Q: A leucine surrounded by arginines marks a helix on this target, a winged helix family transcriptional regulator from Streptomyces, or possibly one domain of it.

The target reads: MIRFPAPPPSPSPPPPGRRGAHRATGGVPALRWPEQADVVEELRLRKVPRLLLVHPGEQPPTTLDPMEDWVRLPVDERELRVRCETLRARAAQRRPAIDTQNVLRFAGRHLPLAAGEAEIARLLIESYGSVVSRHVLAARVWPEDRSGRRNALDVRILRTRRRVAPLGLFIKTVRQRGYLLHADVDEGAV

The starting minibinder, 64 residues long, reads: DEDTYDSPEELLEDATDALQYSDPDEYKDYFEFFLKYYKEFEKNGEITKEQKEKFNSLFKALKQ

The predicted pose of the binder on its target:
């Protein structure tokens, strides 16, 4: 039996403030400013909603990003909850959702999808902004047919593209990998 | 096959959508797929003169 030794302890400090604030944040990362500025920048690039906890006496960041907000410490749990709920609501409005009745929702609009379109959309939404391979998509649409229907999948994707376009959603082809779903606001937002 | 065509009108709609909604580097793949069904409809005499002109224009654009 071969056992790997534990890696040496990292010199990095533990993430600050995780315990005690987690429930009020509802899963929204709450980051100390300016100590965690590198993590803040990483989350900005990934467009993850985030709340900055600004220490007394520190200058708060200037931000125009609707996915970012800040509060000055100390902060009570009610204010933390409201700000995180607002950030989650903004993020939900920027991310499409599809329900069990195949109704697609995005940007305050909704649209029912046909079953084949809905299966495509559901997979792409589950991995929103990330590539889903052609084989995974084909297996969802044709679960009992493992022959790989490359051309038929392309037409199904095309029809789905047409249906979602009025909502401001776009399916991008990533050559030799598959497809991803994104929105205009994700690419060209100013 | 769920994604076959029952009529030239369905095929025309998808060929039109390919120009509008697909990436240009996909055009050739769509052209080859649509041409297969177009030829079948044309052989069976199911393409009107107006539709033929529309298909010819769309196919010219897609096969570039």
């Amino acid at each position: 039996m071969i056992r790997f030794p534990a890696p040496p302890p990292s010199p990095s400090p533990p993430p600050p403030g995780r315990r005690g604030a987690h429930r009020a944040t509802g899963g929204v990362p709450a980051l100390r400013w300016p100590e965690q500025a590198d993590v803040v920048e990483e989350l900005r690039l990934r467009k993850v909603p985030r709340l900055l906890l600004v220490h007394p006496g520190e200058q708060p960041p200037t931000t125009l990003d609707p996915m970012e907000d800040w509060v000055r410490l100390p902060v009570d749990e009610r204010e933390l909850r409201v700000r995180c709920e607002t950030l989650r609501a903004r993020a939900a409005q920027r991310r499409p959702a599809i329900d069990t009745q195949n109704v697609l929702r995005f940007a305050g609009r909704h649209l029912p999808l046909a079953a084949g379109e809905a299966e495509i959309a559901r997979l792409l939404i589950e991995s929103y902004g990330s590539v889903v391979s052609r084989h995974v998509l084909a297996a969802r649409v044709w679960p009992e047919d493992r022959s790989g229907r490359r051309n038929a999948l392309d037409v199904r994707i095309l029809r789905t593209r047409r249906r979602v376009a009025p909502l401001g959603l776009f399916i991008k082809t990533v050559r030799q990998r598959g497809y991803l779903l994104h929105a205009d606001v994700d690419e060209g937002a100013v | 096959d769920e994604d076959t065509y029952d009529s030239p009108e369905e095929l025309l709609e998808d060929a039109t959508d390919a120009l509008q909604y697909s990436d240009p580097d996909e055009y050739k793949d769509y052209f080859e797929f649509f041409l297969k069904y177009y030829k079948e409809f044309e052989k069976n005499g199911e393409i009107t003169k107006e539709q033929k002109e529309k298909f010819n224009s769309l196919f010219k654009a897609l096969k570039q």

How do they meet?

A: Two binder helices and the N-terminal loop lie against that leucine, the target's L158, and its neighbours, including R159, R161 and R162. All structures and outcomes here are computed, not measured.

Q: Is the target predicted to be bound less tightly after D14Q and F33Y?

A: Yes, less tightly. In the starting design, the first incumbent, D14 on binder helix 1 forms a salt bridge with the target's R159, and F33 on helix 2 rests against N151 and V155. This variant has no reliable placement, so its contacts are unknown. Either the lost charge or the added hydroxyl could be responsible.

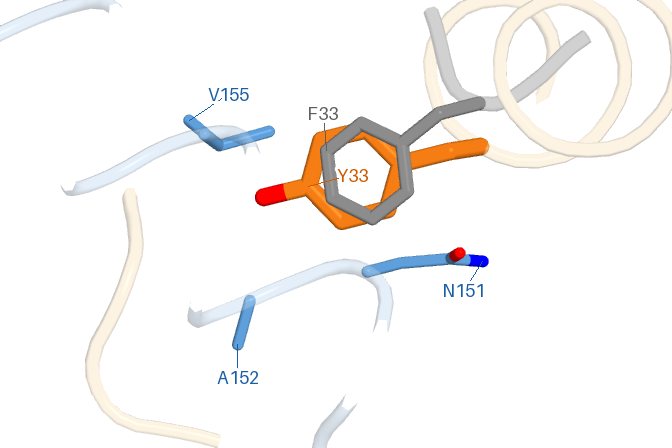
F33Y near N151, A152 and V155, with the old side chain gray, the new one orange and target residues blue. In every panel, a dashed line is a polar contact in that particular model; the discussion ignores those that don't recur across predictions.

Q: Is the design with D23K and E26Y a worse predicted binder than the incumbent?

A: Yes, far worse, with no dependable pose. The binder's E26, on helix 2, pairs with the target's R161 and hydrogen-bonds to T173, while loop residue D23 only grazes both. Removing two acids and adding a lysine plausibly suits this positive patch poorly.

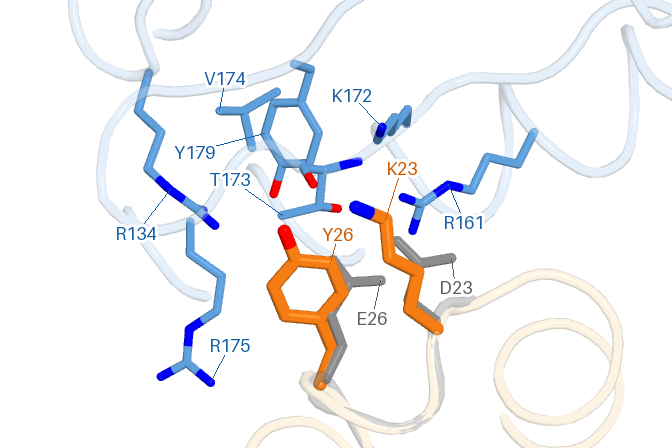
E26Y and D23K laid onto the earlier pose, near the target's R161, T173 and R175.

Q: Would a variant with D3S and E26D be expected to outcompete the incumbent?

A: No, plausibly it would lose, and its placement is uncertain. D3, in the binder's N-terminal loop, leans on the target's A152. Aspartate keeps E26's charge but may be too short to reach R161 and T173, though D3S could also contribute.

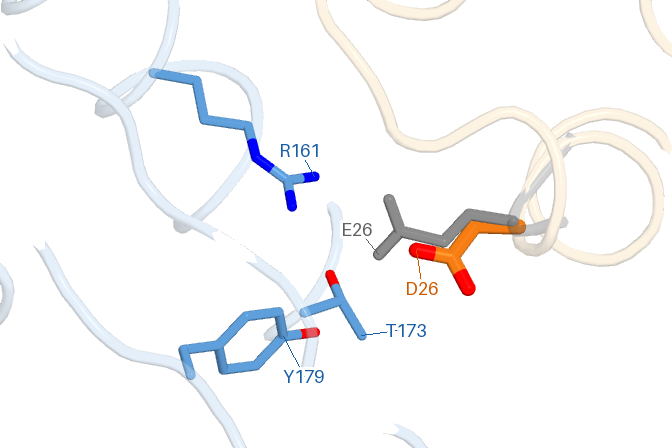
E26D laid onto the earlier pose, near the target's R161, T173 and Y179.

Q: Could E13L and Q20E give the binder a tighter hold?

A: No, a looser hold is predicted, with no settled pose. Both sit on binder helix 1, where E13 pairs with the target's R162 and Q20 makes no lasting contact. Leucine cannot form that salt bridge, but the two mutations' effects are not separated.

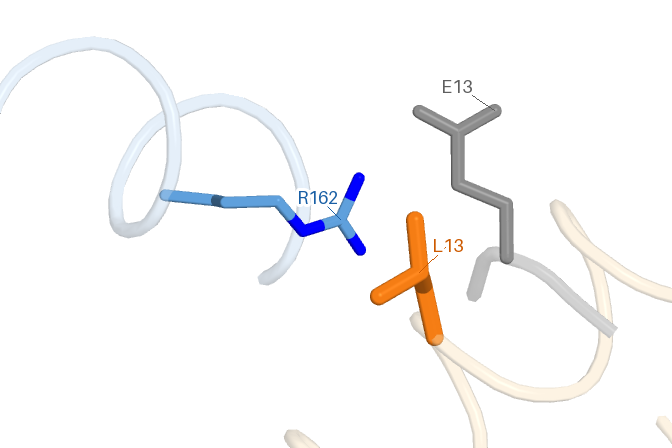
E13L beside the target's R162.

Q: True or false: D17A and Y30F strengthen predicted binding.

A: True, it improves, and this design becomes the incumbent. On binder helix 1, A17 gives up the aspartate's salt bridge with the target's R162 but still touches L158. On helix 2, F30 loses the tyrosine's hydrogen bond to the D154 backbone, stays against D154 and L158, and adds V155. Less polar side chains may suit this hydrophobic patch, though neither mutation can be credited alone.

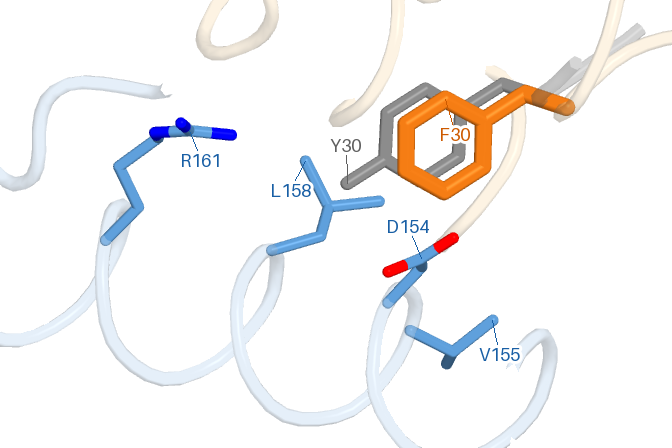
Y30F among the target's D154, V155, L158 and R161.

Q: Will the modelled binding be less tight after Y5Q and Y21Q?

A: Yes, much less tight, and the binder has no trustworthy placement. Its Y21, on helix 1, lies against the target's R161 and R162, with a backbone hydrogen bond to R161. Loop residue Y5 only brushes V155 and R159. Glutamine probably cannot replace a broad ring lying along arginine side chains.

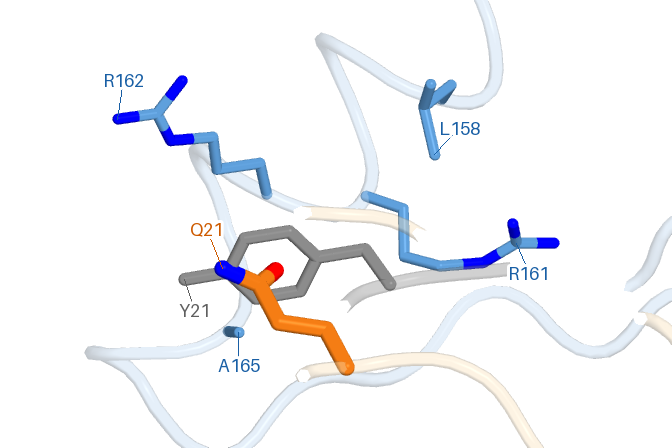
Y21Q near the target's L158, R161, R162 and A165.

Q: Do E13M and Y21R make a worse predicted binder than the incumbent?

A: Yes, far worse, without a reliable pose. Methionine removes the binder's salt bridge from E13 to the target's R162. Arginine replaces the Y21 ring with a positive charge where R161 and R162 could repel it.

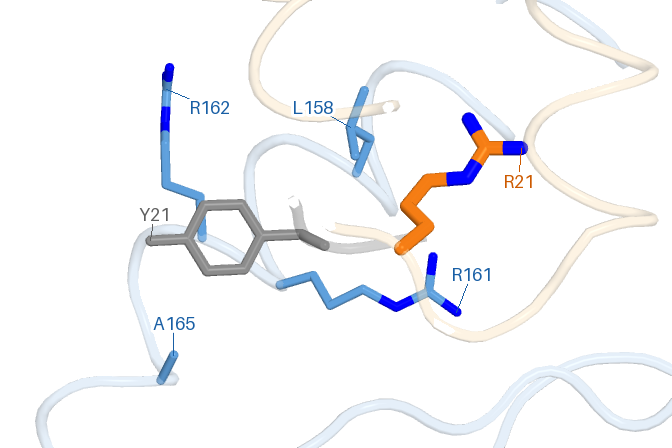
Y21R laid onto the earlier pose, near the target's R161, R162 and A165.

Q: Would a design with A18V and Y21D be expected to beat the incumbent to the target?

A: No, it would plausibly lose by a wide margin, and its pose is unresolved. The binder's A18, on helix 1, sits against the target's L158, where valine may crowd. Aspartate at 21 complements the arginines in charge but lacks the ring, which may matter more.

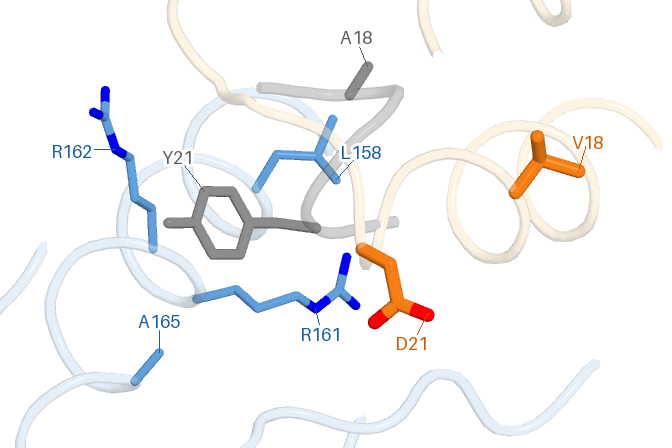
Y21D and A18V near the target's L158, R161 and R162.

Q: Could D14M and A18F tighten the binder's hold?

A: No, the computed hold is far looser, with no clear placement. Methionine cannot keep D14's salt bridge to the target's R159, and phenylalanine needs much more room than A18 takes beside L158. Either could outweigh the added hydrophobic surface.

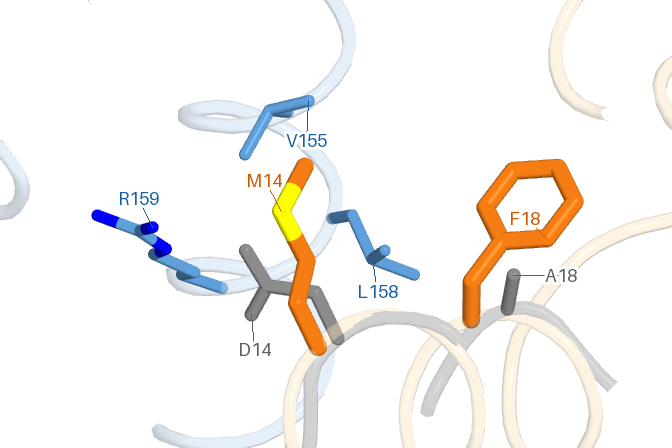
D14M and A18F laid onto the earlier pose, near the target's V155, L158 and R159.

Q: True or false: Y5N and D14E strengthen modelled binding.

A: False; it gets much weaker, and the pose is uncertain. Glutamate keeps the charge facing the target's R159, so D14's shorter reach may matter. Alternatively, the binder's Y5 may do more than its faint contacts suggest, perhaps by supporting the loop.

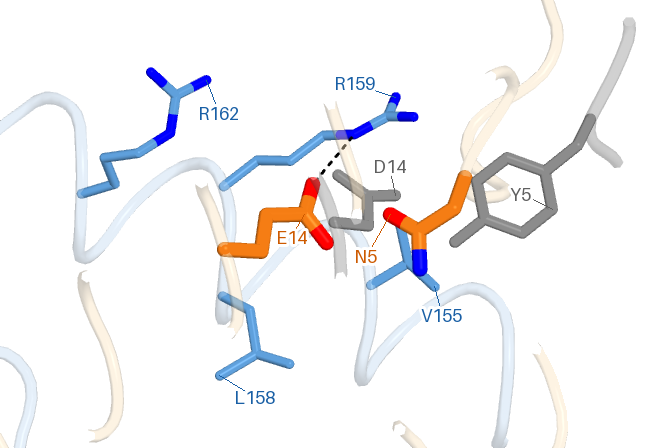
D14E and Y5N near the target's V155, L158, R159 and R162.

Q: Is the target expected to be held less tightly after Y21W and D25A?

A: Yes, less tightly. The binder's W21 keeps the backbone hydrogen bond and the contacts with the target's R161 and R162, and also reaches A165. On helix 2, A25 loses the aspartate's salt bridge and scarcely meets R175. That loss may explain the decline, though tryptophan could share the blame.

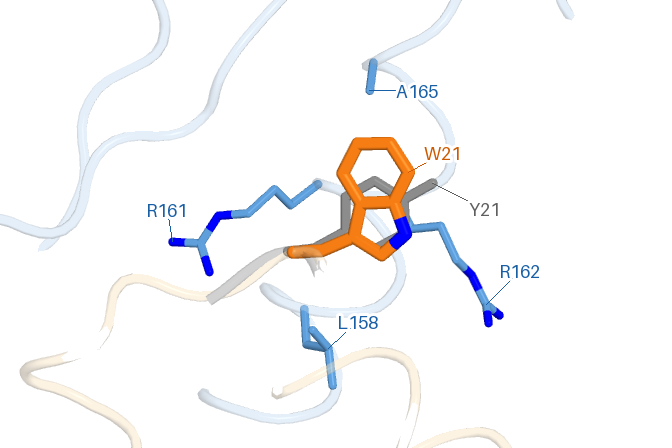
Y21W against the target's R161, R162 and A165.

Q: Is the design with E13K and F30L a worse predicted binder than the incumbent?

A: No, it binds about the same in the prediction, so the incumbent stays. The binder's K13 still touches the target's R162, now with like charges close together, while L30 keeps D154 and V155 but loses L158. Meanwhile D14 gains a salt bridge with R162 and A17 settles against it, which may compensate. E13's salt bridge therefore looks dispensable here.

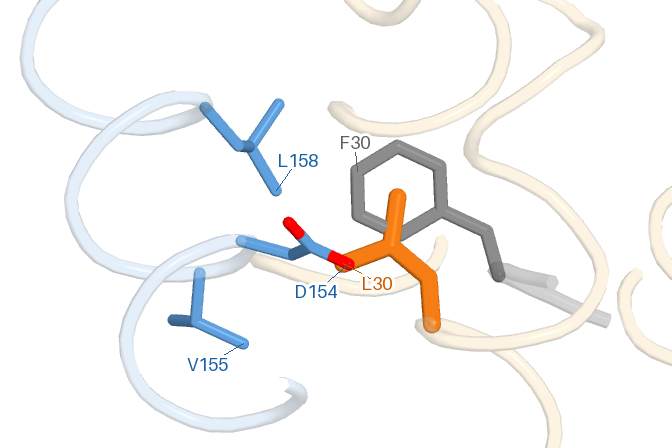
F30L near the target's D154, V155 and L158.

Q: Would a variant with D3E and F33L be expected to outcompete the incumbent?

A: No, it would plausibly lose badly, and no pose is dependable. In the incumbent, D3 touches the target's A152 and pairs with R156, while F33 covers N151 and V155. A longer acid might unsettle the loop and leucine covers less surface, but the cause is unclear.

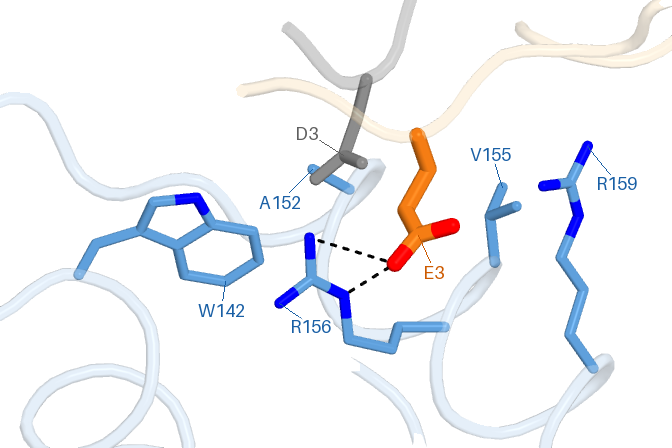
D3E near the target's A152, V155, R156 and R159.

Q: Could D3I and A18G give a firmer hold?

A: No, the predicted hold loosens. The binder's I3 touches the target's A152 and V155 but forfeits the R156 salt bridge. G18 hardly reaches L158, and F30 loses contact with V155. Glycine also tends to destabilize helices, so the new hydrophobic contact may not cover the losses.

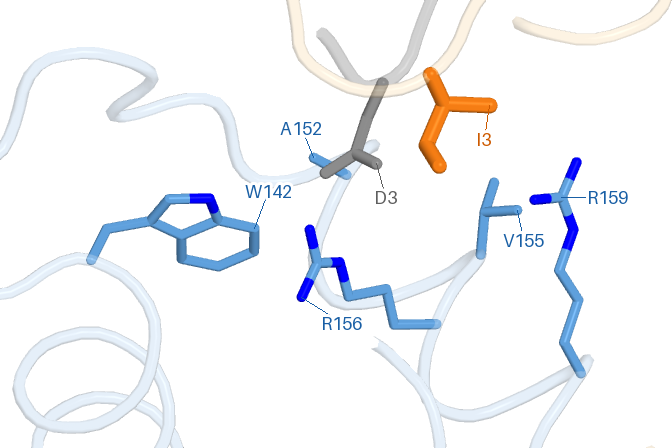
D3I near the target's A152, V155 and R156.

Q: True or false: D6K and N44S strengthen computed binding.

A: True, it improves, making this design the incumbent. Binder position 6 lies in the N-terminal loop and 44 on helix 2. Neither steadily touches the target before or after, so the contacts do not explain the gain.

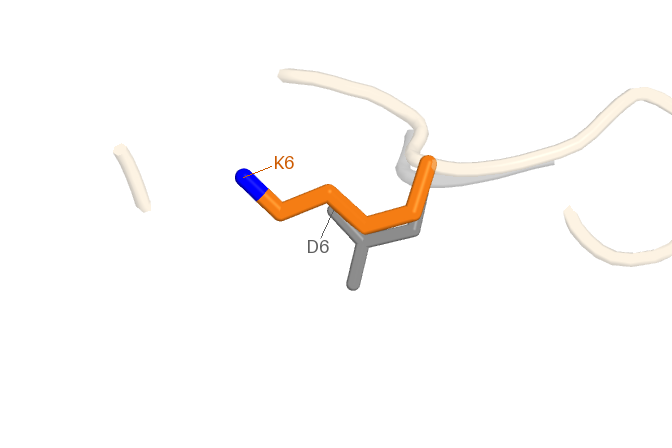
D6K, with no target residue close enough to be drawn.

Q: Will the target be bound less tightly in the prediction after T4L and F33L?

A: No, far more tightly, and this design takes over as incumbent. The binder's T4 has no stable contact, whereas L4 lies against the target's N151 and A152. L33 keeps N151 but leaves V155, and D14 gains contact with L158. The loop loses its salt bridges from D1 to R149 and E2 to R156, along with D3's contact with A152, suggesting that it resettles around L4. Since F33L also appears in a much poorer design with D3E, its value may depend on the loop beside it.

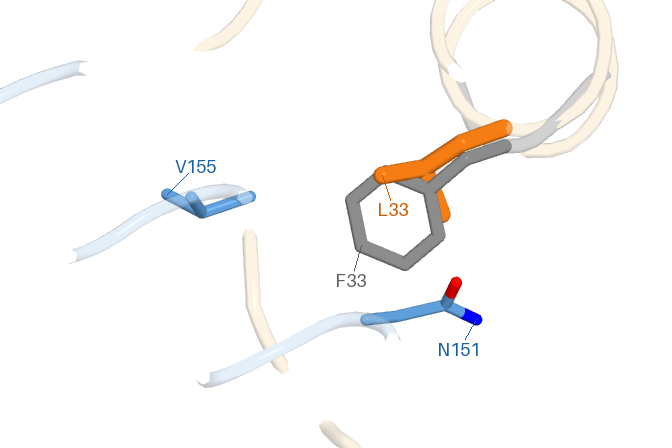
F33L near the target's N151 and V155.

Q: Which design is best overall?

A: That one, which carries T4L, D6K, D17A, Y30F, F33L and N44S. It is predicted to bind far better than the start, with a confidently modelled interface.

Its sequence is: DEDLYKSPEELLEDATAALQYSDPDEYKDFFELFLKYYKEFEKSGEITKEQKEKFNSLFKALKQ

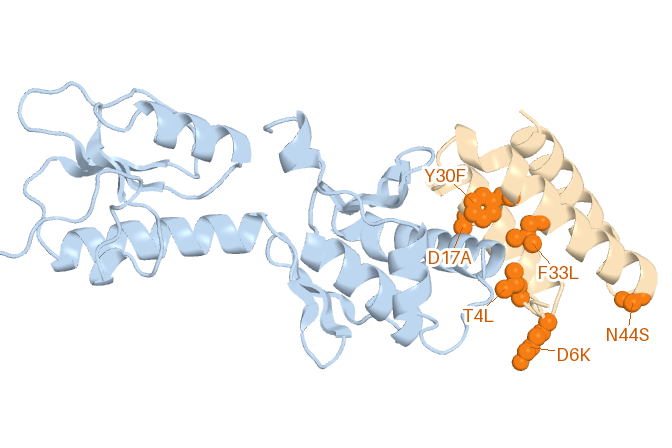
The whole final complex, with the target pale blue, the binder pale orange and side chains that differ from the start as orange spheres.

Q: What does this target want from a binder?

A: The predictions favor a nonpolar centre edged with acids. Against the target's L158, they favor alanines at binder positions 17 and 18 and phenylalanine at 30, where leucine is tolerated alongside E13K. They favor Y21 lying along R161 and R162, and the pair L4 and L33 beside N151.

Around that centre, the best model pairs the binder's D14 with R159, and E26 with R161 and T173. It also has E13 bridging to R162, D29 bridging to R150 and E2 hydrogen-bonding to N151. Not every salt bridge is needed, since those from D1, E2 and D17 disappear in improved designs.

The predictions disfavor replacing Y21, especially with a nonaromatic residue, making A18 larger or smaller, and changing D14 or E26 even to the other acid. Designs that alter D3 or Y5 also fare worse. Because every mutation comes paired with another, these preferences remain inferences about each position.